The starting design was a 123-residue nanobody set against a largely helical surface of LYR motif-containing protein 2 from Chlamydomonadales.

Target: MPASPAQGLRHFIYRSQVLSVYRQFVRASRSLGNGPQRAELVREVRANFDAQKQVADLQAIKFHLSEARKRLEQLQNMLGLQR

Starting nanobody: QVQLQESGGGLVQAGGSLRLSCAASGRTDGLYAMGWFRQAPGKEREFVTAIRWSDGRTNYADSVKGRFTISRDNAKNTAYLQMNSLKPEDTAVYYCAGLSLSRTLRPGPLLYWGQGTQVTVSS

Backbone model:
């Protein structure tokens, strides 16, 4: 749990960014079509996002956000979703 | 689970060529794509190329287009990376990557990684 109001605001900001990354994973999954492969990817991504909601430590949240962004970019490249 | 085994790395002079291989084994029936990333000392791991397993569609990083070619042999569950016109800046550990989706109810990795193979390009 946050130790101060300022730390509480930082938790909110980082969790909003985690949600944004989750939404980008779901969008990237559209390249798999509307079948079992997409459903499996979305299920795995949702489970990771839900696990993040239980983490109170700010440094752990920041680490997970950094790792999620790296994995999103790797996924986009493997799916051929170059910018 | 999928195991990835890389081979083909080594030392080569600038302008030379190398061919990397990556053989996939284990639960390969869910394999969607294979490719390579690379990591130079002090840098983040970066995308090099990927090939979609079903139809062979490819994607290349701009820095390697025209010099590197990815291909696959479905019968051997193996991807190949032909690296031509090598430059010192291509020096890195090259990691094979596989995108394989699990049917398990537990969360799993989105990508599987090989152990890496060193490519060193001398000037």
């Amino acid at each position: 749990m946050p130790a101060s109001p300022a730390q509480g605001l930082r938790h909110f900001i980082y969790r909003s960014q985690v949600l944004s990354v989750y939404r980008q994973f779901v969008r990237a999954s559209r390249s798999l079509g509307n079948g079992p492969q997409r459903a499996e990817l979305v299920r795995e991504v949702r489970a990771n996002f839900d696990a993040q909601k239980q983490v109170a430590d700010l440094q752990a949240i920041k680490f997970h956000l950094s790792e999620a962004r790296k994995r999103l970019e790797q996924l986009q490249n493997m799916l051929g979703l170059q910018r | 689970q999928v195991q990835l085994q890389e081979s083909g790395g080594g030392l080569v002079q600038a302008g030379g060529s190398l061919r990397l291989s990556c053989a996939a084994s284990g639960r390969t029936d869910g394999l969607y794509a294979m490719g390579w990333f690379r990591q130079a000392p002090g840098k983040e791991r970066e995308f090099v190329t990927a090939i979609r397993w079903s139809d062979g569609r490819t994607n290349y990083a701009d820095s390697v287009k025209g010099r590197f070619t990815i291909s696959r042999d479905n019968a051997k569950n193996t991807a190949y990376l032909q690296m031509n016109s090598l430059k010192p800046e291509d020096t890195a550990v090259y990691y094979c990557a596989g995108l394989s989706l699990s049917r398990t109810l537990r969360p799993g990795p989105l990508l599987y990684w090989g152990q890496g193979t060193q490519v060193t390009v001398s000037s």

Residues are numbered sequentially along each chain, not by an antibody scheme. All structures and binding effects are model predictions, and experiments might show otherwise.

Binder Phe37, Ala50, Ala97, Leu99 and Leu111 surrounded target Met78, while binder Tyr32 lay against target Leu32 and Leu79. The CDR3 backbone hydrogen-bonded to target Glu40 and Arg43. This design was the first baseline.

## Variant 1

Arg57Tyr changed a CDR2 residue without steady contact, while CDR3 replacements Leu99Pro and Ser102Leu changed residues touching target Leu75, Met78 and Leu79 and, faintly, Glu40. The variant ranked worse. The pose shifted, and although Tyr57 reached target Gly80 and Leu102 met Glu40, Pro99 only grazed Met78, probably sacrificing hydrophobic packing.

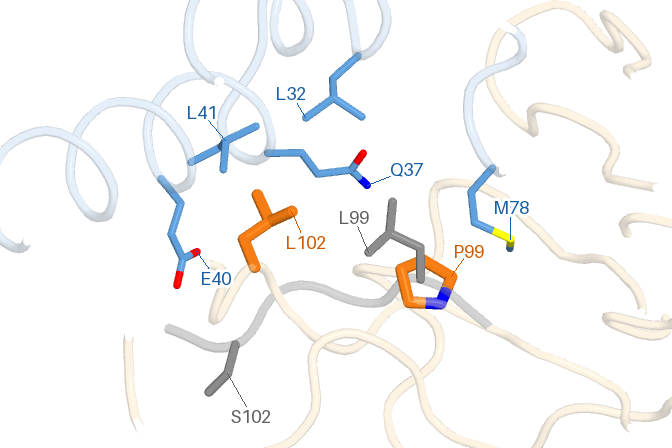
Ser102Leu and Leu99Pro near target Glu40 and Met78, with the old binder overlaid on the new pose (old side chains gray, new orange, target blue). Here and below, any dashes link polar atoms that lie close in one sampled model; some don't hold up in repeat predictions, and the text doesn't count them.

## Variant 2

Ala33Ser in CDR1 accompanied Ser102Arg and Arg103Gly. Ala33 had grazed target Met78, Ser102 had grazed Glu40, and the Arg103 backbone had bonded to Glu40. The set was predicted to improve binding and became the baseline. Ser33 packed against Met78 and hydrogen-bonded to its backbone, while the backbones of Arg102 and Gly103 both engaged Glu40. The added bonds may explain the gain, though no replacement was isolated.

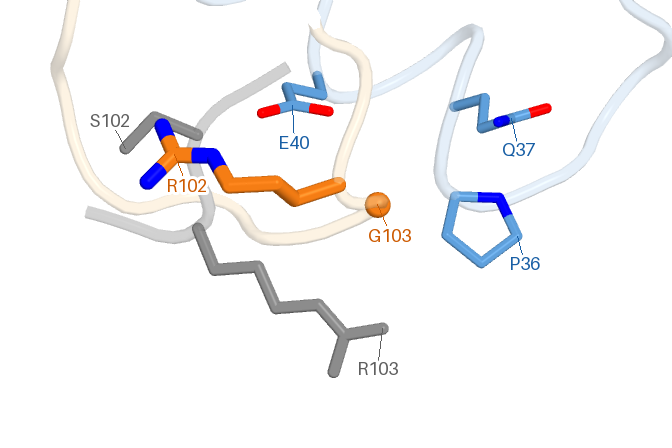
Arg103Gly and Ser102Arg near target Pro36, Gln37 and Glu40, with the old binder overlaid.

## Variant 3

Ser33Phe and Met34Gly replaced the serine bonded to target Met78 and a neighbor that scarcely touched it. Predicted binding was greatly reduced. No reliable pose emerged. Phenylalanine lacks the bonding hydroxyl, and glycine may have loosened the nanobody core.

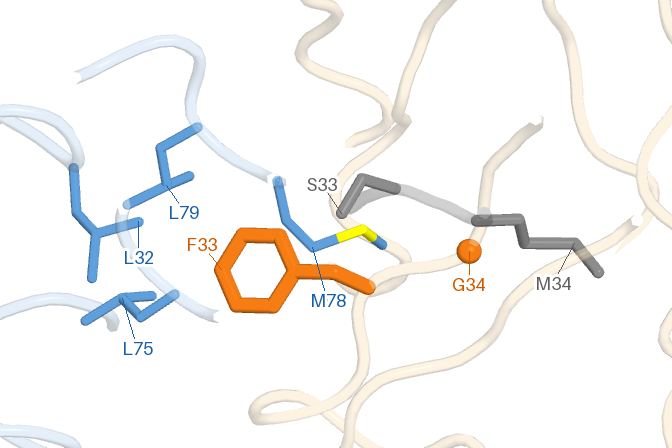
Ser33Phe and Met34Gly near target Leu75, Met78 and Leu79.

## Variant 4

Ser33Arg and Leu99Tyr altered two residues contacting target Met78, with Leu99 also touching Leu79. They were predicted to destabilize the complex severely. The binder could not be placed confidently, perhaps because larger side chains crowded Met78.

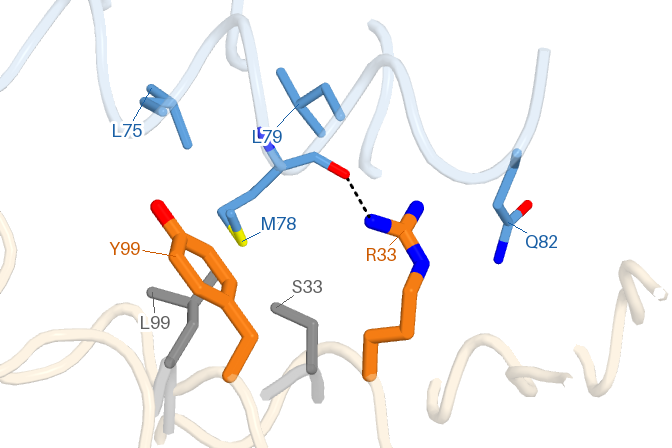
Leu99Tyr and Ser33Arg near target Met78 and Leu79.

## Variant 5

Gly35Trp in CDR1 joined Pro107Gln and Gly108Lys in CDR3. The glycines had lightly touched target Met78 and Glu44, respectively, and the proline had no steady partner. This variant ranked far worse. Its pose was uncertain, and tryptophan may have filled space needed by Met78.

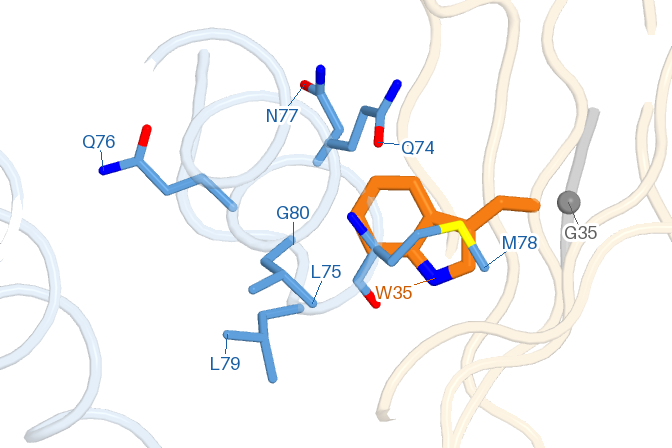
Gly35Trp near target Gln74 and Met78, overlaid on the earlier pose.

## Variant 6

Ala50Arg, Thr104Ile and Leu111Pro replaced residues that, respectively, packed against target Met78, grazed Glu40, and touched Leu75 and Met78. The combination was predicted to be strongly deleterious. In a different pose, Ile104 met target Leu41, Pro111 lost Leu75, and Arg50 hardly reached Met78. A long, charged side chain plausibly suited that hydrophobic site poorly.

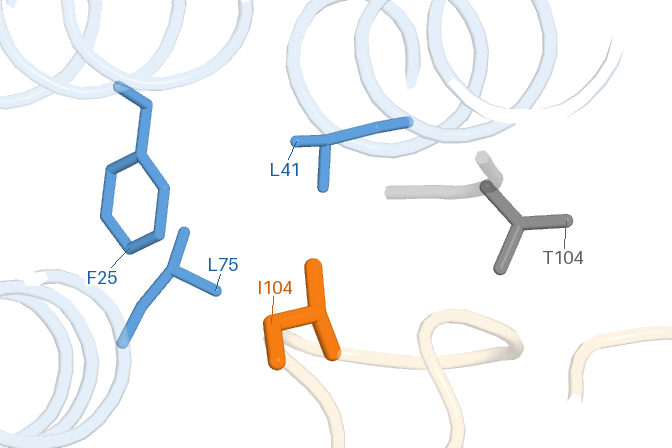
Thr104Ile near target Phe25, Leu41 and Leu75, with the old binder overlaid.

## Variant 7

Gly35Met again changed the glycine beside target Met78, while Leu105Val changed a residue touching Ala39 and Arg43, with a backbone bond to the latter. The pair was predicted to impair binding greatly. No dependable pose resulted, again consistent with crowding at position 35.

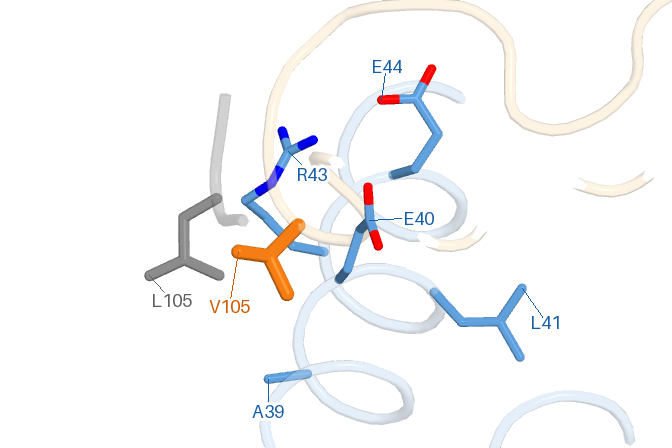
Leu105Val near target Ala39 and Arg43, overlaid on the earlier pose.

## Variant 8

Asn59Ser, Leu99Ser and Leu110Met replaced a CDR2 residue bonded to the target Asn77 backbone, the leucine against Met78 and Leu79, and the leucine against Glu40, Leu41 and Glu44. Predicted binding fell sharply. The pose was unresolved, possibly because the short, polar serines could preserve neither the bond nor the packing.

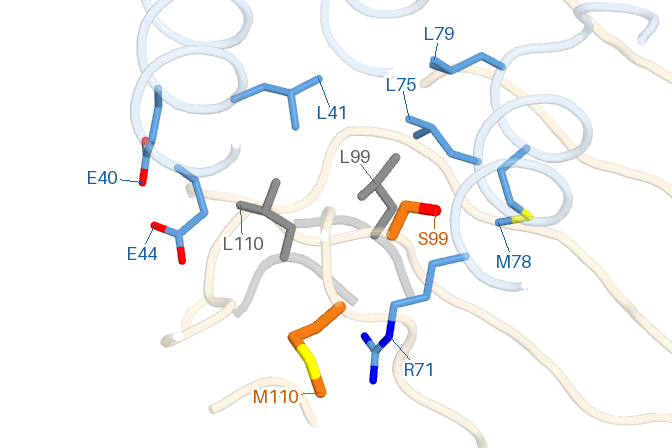
Leu110Met and Leu99Ser near target Leu41, Glu44, Met78 and Leu79.

## Variant 9

Leu105Ala shortened the residue against target Ala39 and Arg43, and Leu111Phe enlarged the one against Leu75 and Met78. Together they were predicted to stabilize the complex and were carried forward. Phe111 added contact with target Gln74, and although Ala105 only brushed Arg43, the Thr104 backbone now bonded to it. The ring may have covered the helix more fully.

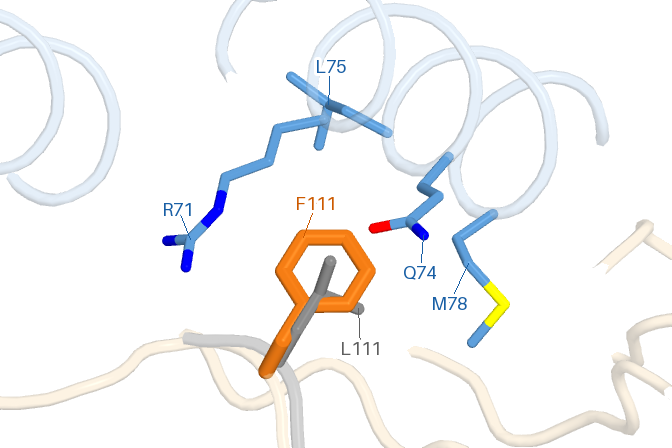
Leu111Phe near target Gln74, Leu75 and Met78.

## Variant 10

Tyr32Phe removed a hydroxyl from the CDR1 ring against target Leu32 and Leu79, and Ser100Phe changed a CDR3 residue without steady contact. The variant ranked better and became the baseline. Phe32 kept the same partners and Phe100 found none, so contacts did not explain the gain, although a less polar ring might suit the leucines.

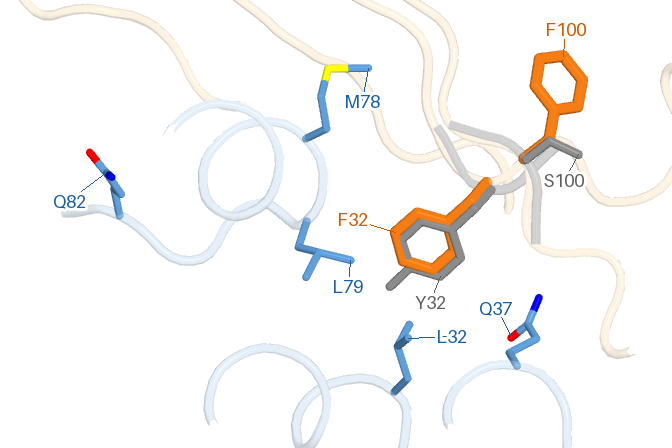
Tyr32Phe and Ser100Phe near target Leu32, Gln37 and Leu79.

## Variant 11

Ser33Gly, Gly103Ser and Arg106Thr replaced residues bonded to target Met78 and Glu40 and one grazing Glu44. These were predicted to be highly deleterious. Gly33 and Ser103 lost their hydrogen bonds, the latter touching target Pro36 instead, and Thr106 had no steady partner. Binder Phe37 and Ala97 also lost Met78, suggesting a loosened grip.

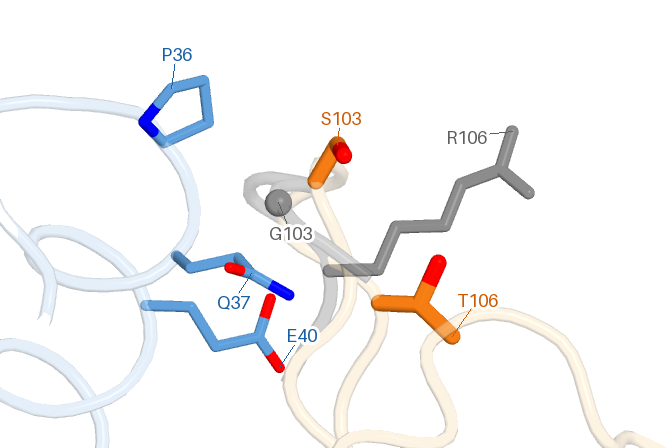
Gly103Ser and Arg106Thr near target Pro36, Gln37 and Glu40.

## Variant 12

Asn59His and Leu99Trp changed the residue bonded to target Asn77 and the leucine against Met78 and Leu79. Predicted binding was much reduced. His59 bonded to the target Leu79 backbone and Trp99 reached Arg71, Leu75 and Met78, but the pose shifted and CDR3 lost backbone bonds to Gln37 and Arg43. The bulky indole may have displaced the loop.

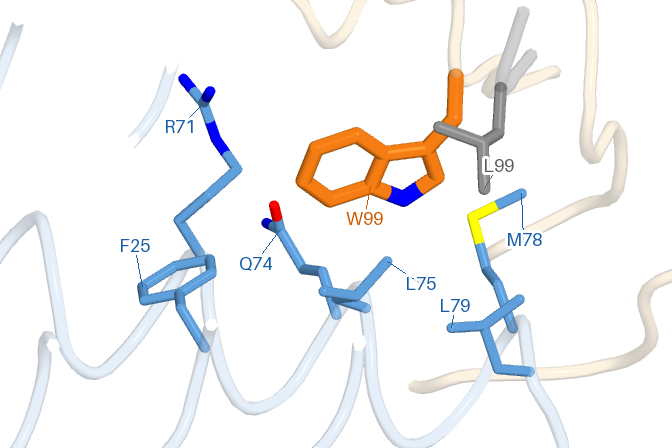
Leu99Trp near target Arg71, Leu75 and Met78.

## Variant 13

Leu101Ile changed a residue touching target Leu32 and Gln37. Pro107Arg and Gly108Leu changed residues that, respectively, grazed Glu44 and bonded to it through the backbone. The set was predicted to be neutral and was not retained. Ile101 preserved its contacts and Arg107 formed a salt bridge with target Glu44, but Leu108 lost the backbone bond and Phe111 lost target Gln74. Gains and losses may have cancelled.

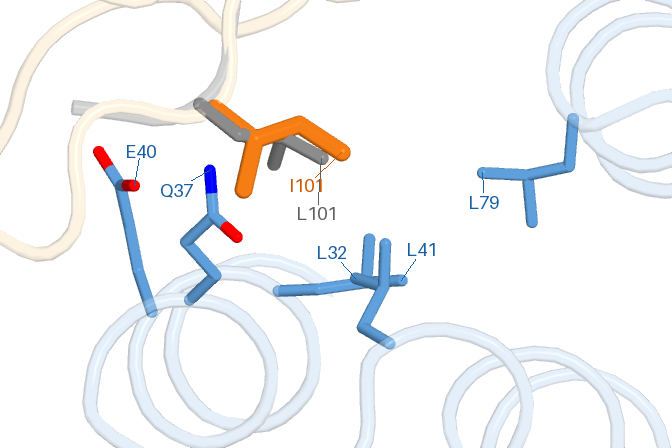
Leu101Ile near target Leu32 and Gln37.

## Variant 14

Ser33Lys and Gly35Thr altered residues beside target Met78, and Thr104Val altered the residue bonded to Arg43. The variant ranked far worse. It had no trustworthy pose, in keeping with limited room around Met78.

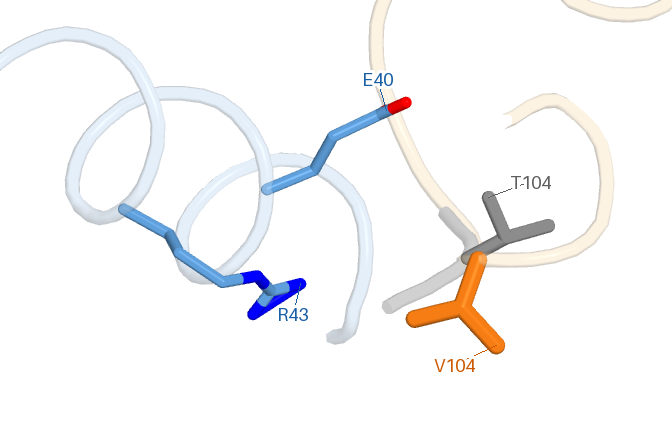
Thr104Val near target Glu40 and Arg43, overlaid on the earlier pose.

## Variant 15

Gly103Lys and Thr104Asn replaced residues whose backbones bonded to target Glu40 and Arg43. The pair was predicted to impair binding. Lys103 touched target Pro36, but both bonds disappeared, as did those from binder Arg102 and Gly108. The loop's shape had probably changed.

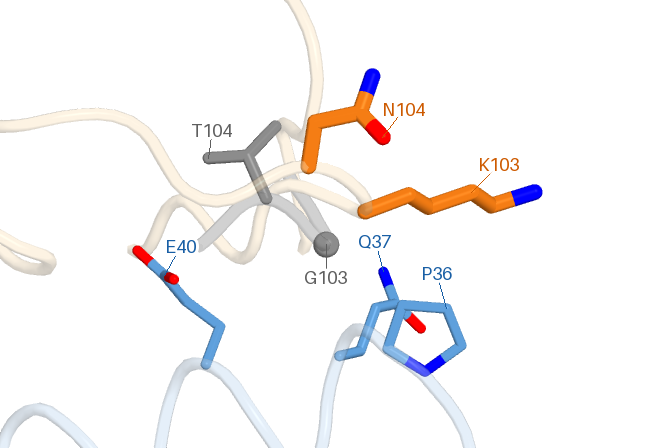
Gly103Lys and Thr104Asn near target Pro36, Gln37 and Glu40.

## Variant 16

Arg57Met, Gly103His and Leu110Glu replaced a residue without steady contact, the glycine bonded to target Glu40, and the leucine against Glu40, Leu41 and Glu44. They were predicted to destabilize the complex greatly. The pose shifted, His103 bonded to target Gln37, and neither Met57 nor Glu110 held a contact. The target's glutamates may have repelled Glu110.

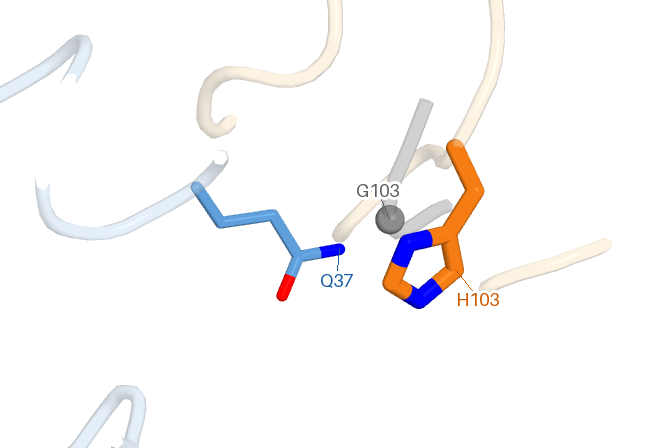
Gly103His near target Gln37, with the old binder overlaid.

## Variant 17

Arg57Pro and Leu99Tyr changed the same unengaged arginine and the leucine against target Met78 and Leu79. The variant ranked worse. Pro57 remained unengaged, while Tyr99 touched target Leu41, Leu75 and Met78 but not Leu79. Binder Phe111 lost Leu75, suggesting that the rings competed for space.

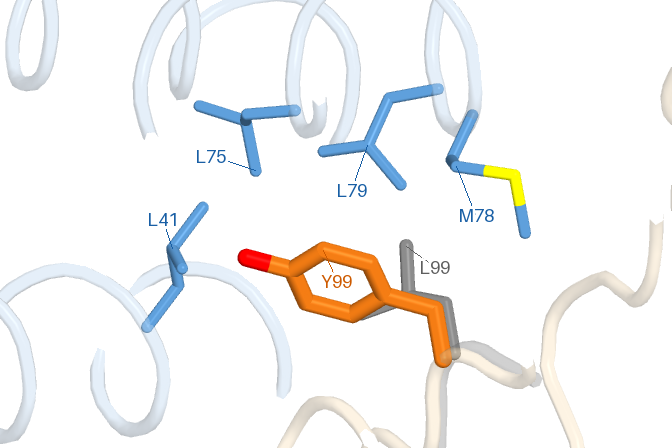
Leu99Tyr near target Leu41, Leu75, Met78 and Leu79.

## Final design and target preferences

Variant 10 was the best design, ranking far better than the start with a confidently predicted interface. It carried Tyr32Phe, Ala33Ser, Ser100Phe, Ser102Arg, Arg103Gly, Leu105Ala and Leu111Phe.

Final nanobody: QVQLQESGGGLVQAGGSLRLSCAASGRTDGLFSMGWFRQAPGKEREFVTAIRWSDGRTNYADSVKGRFTISRDNAKNTAYLQMNSLKPEDTAVYYCAGLFLRGTARPGPLFYWGQGTQVTVSS

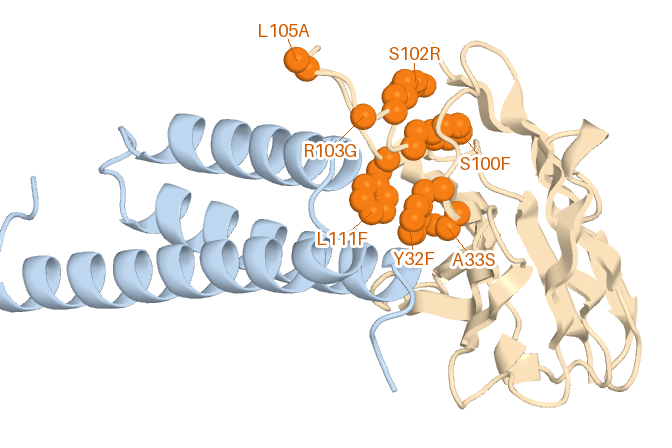
The final complex, with the target pale blue, the binder pale orange and side chains differing from the start as orange spheres.

Because replacements were always combined, individual preferences remain inferences. The predictions favored a close hydrophobic fit around target Met78 and its neighbors, supplied by binder Phe32, Phe37, Ala97, Leu99 and Phe111. They also favored a small hydrogen-bonding serine at binder position 33, glycine at 35, and Asn59 against the target Asn77 backbone.

Along target Gln37 to Glu44, the predictions favored backbone hydrogen bonds from binder positions 101 to 104 and 108, with leucine or isoleucine at 101, glycine at 103, threonine at 104 and leucine at 110. They disfavored bulk at 33 or 35, negative charge at 110, and every tested replacement of Leu99, whether smaller or larger.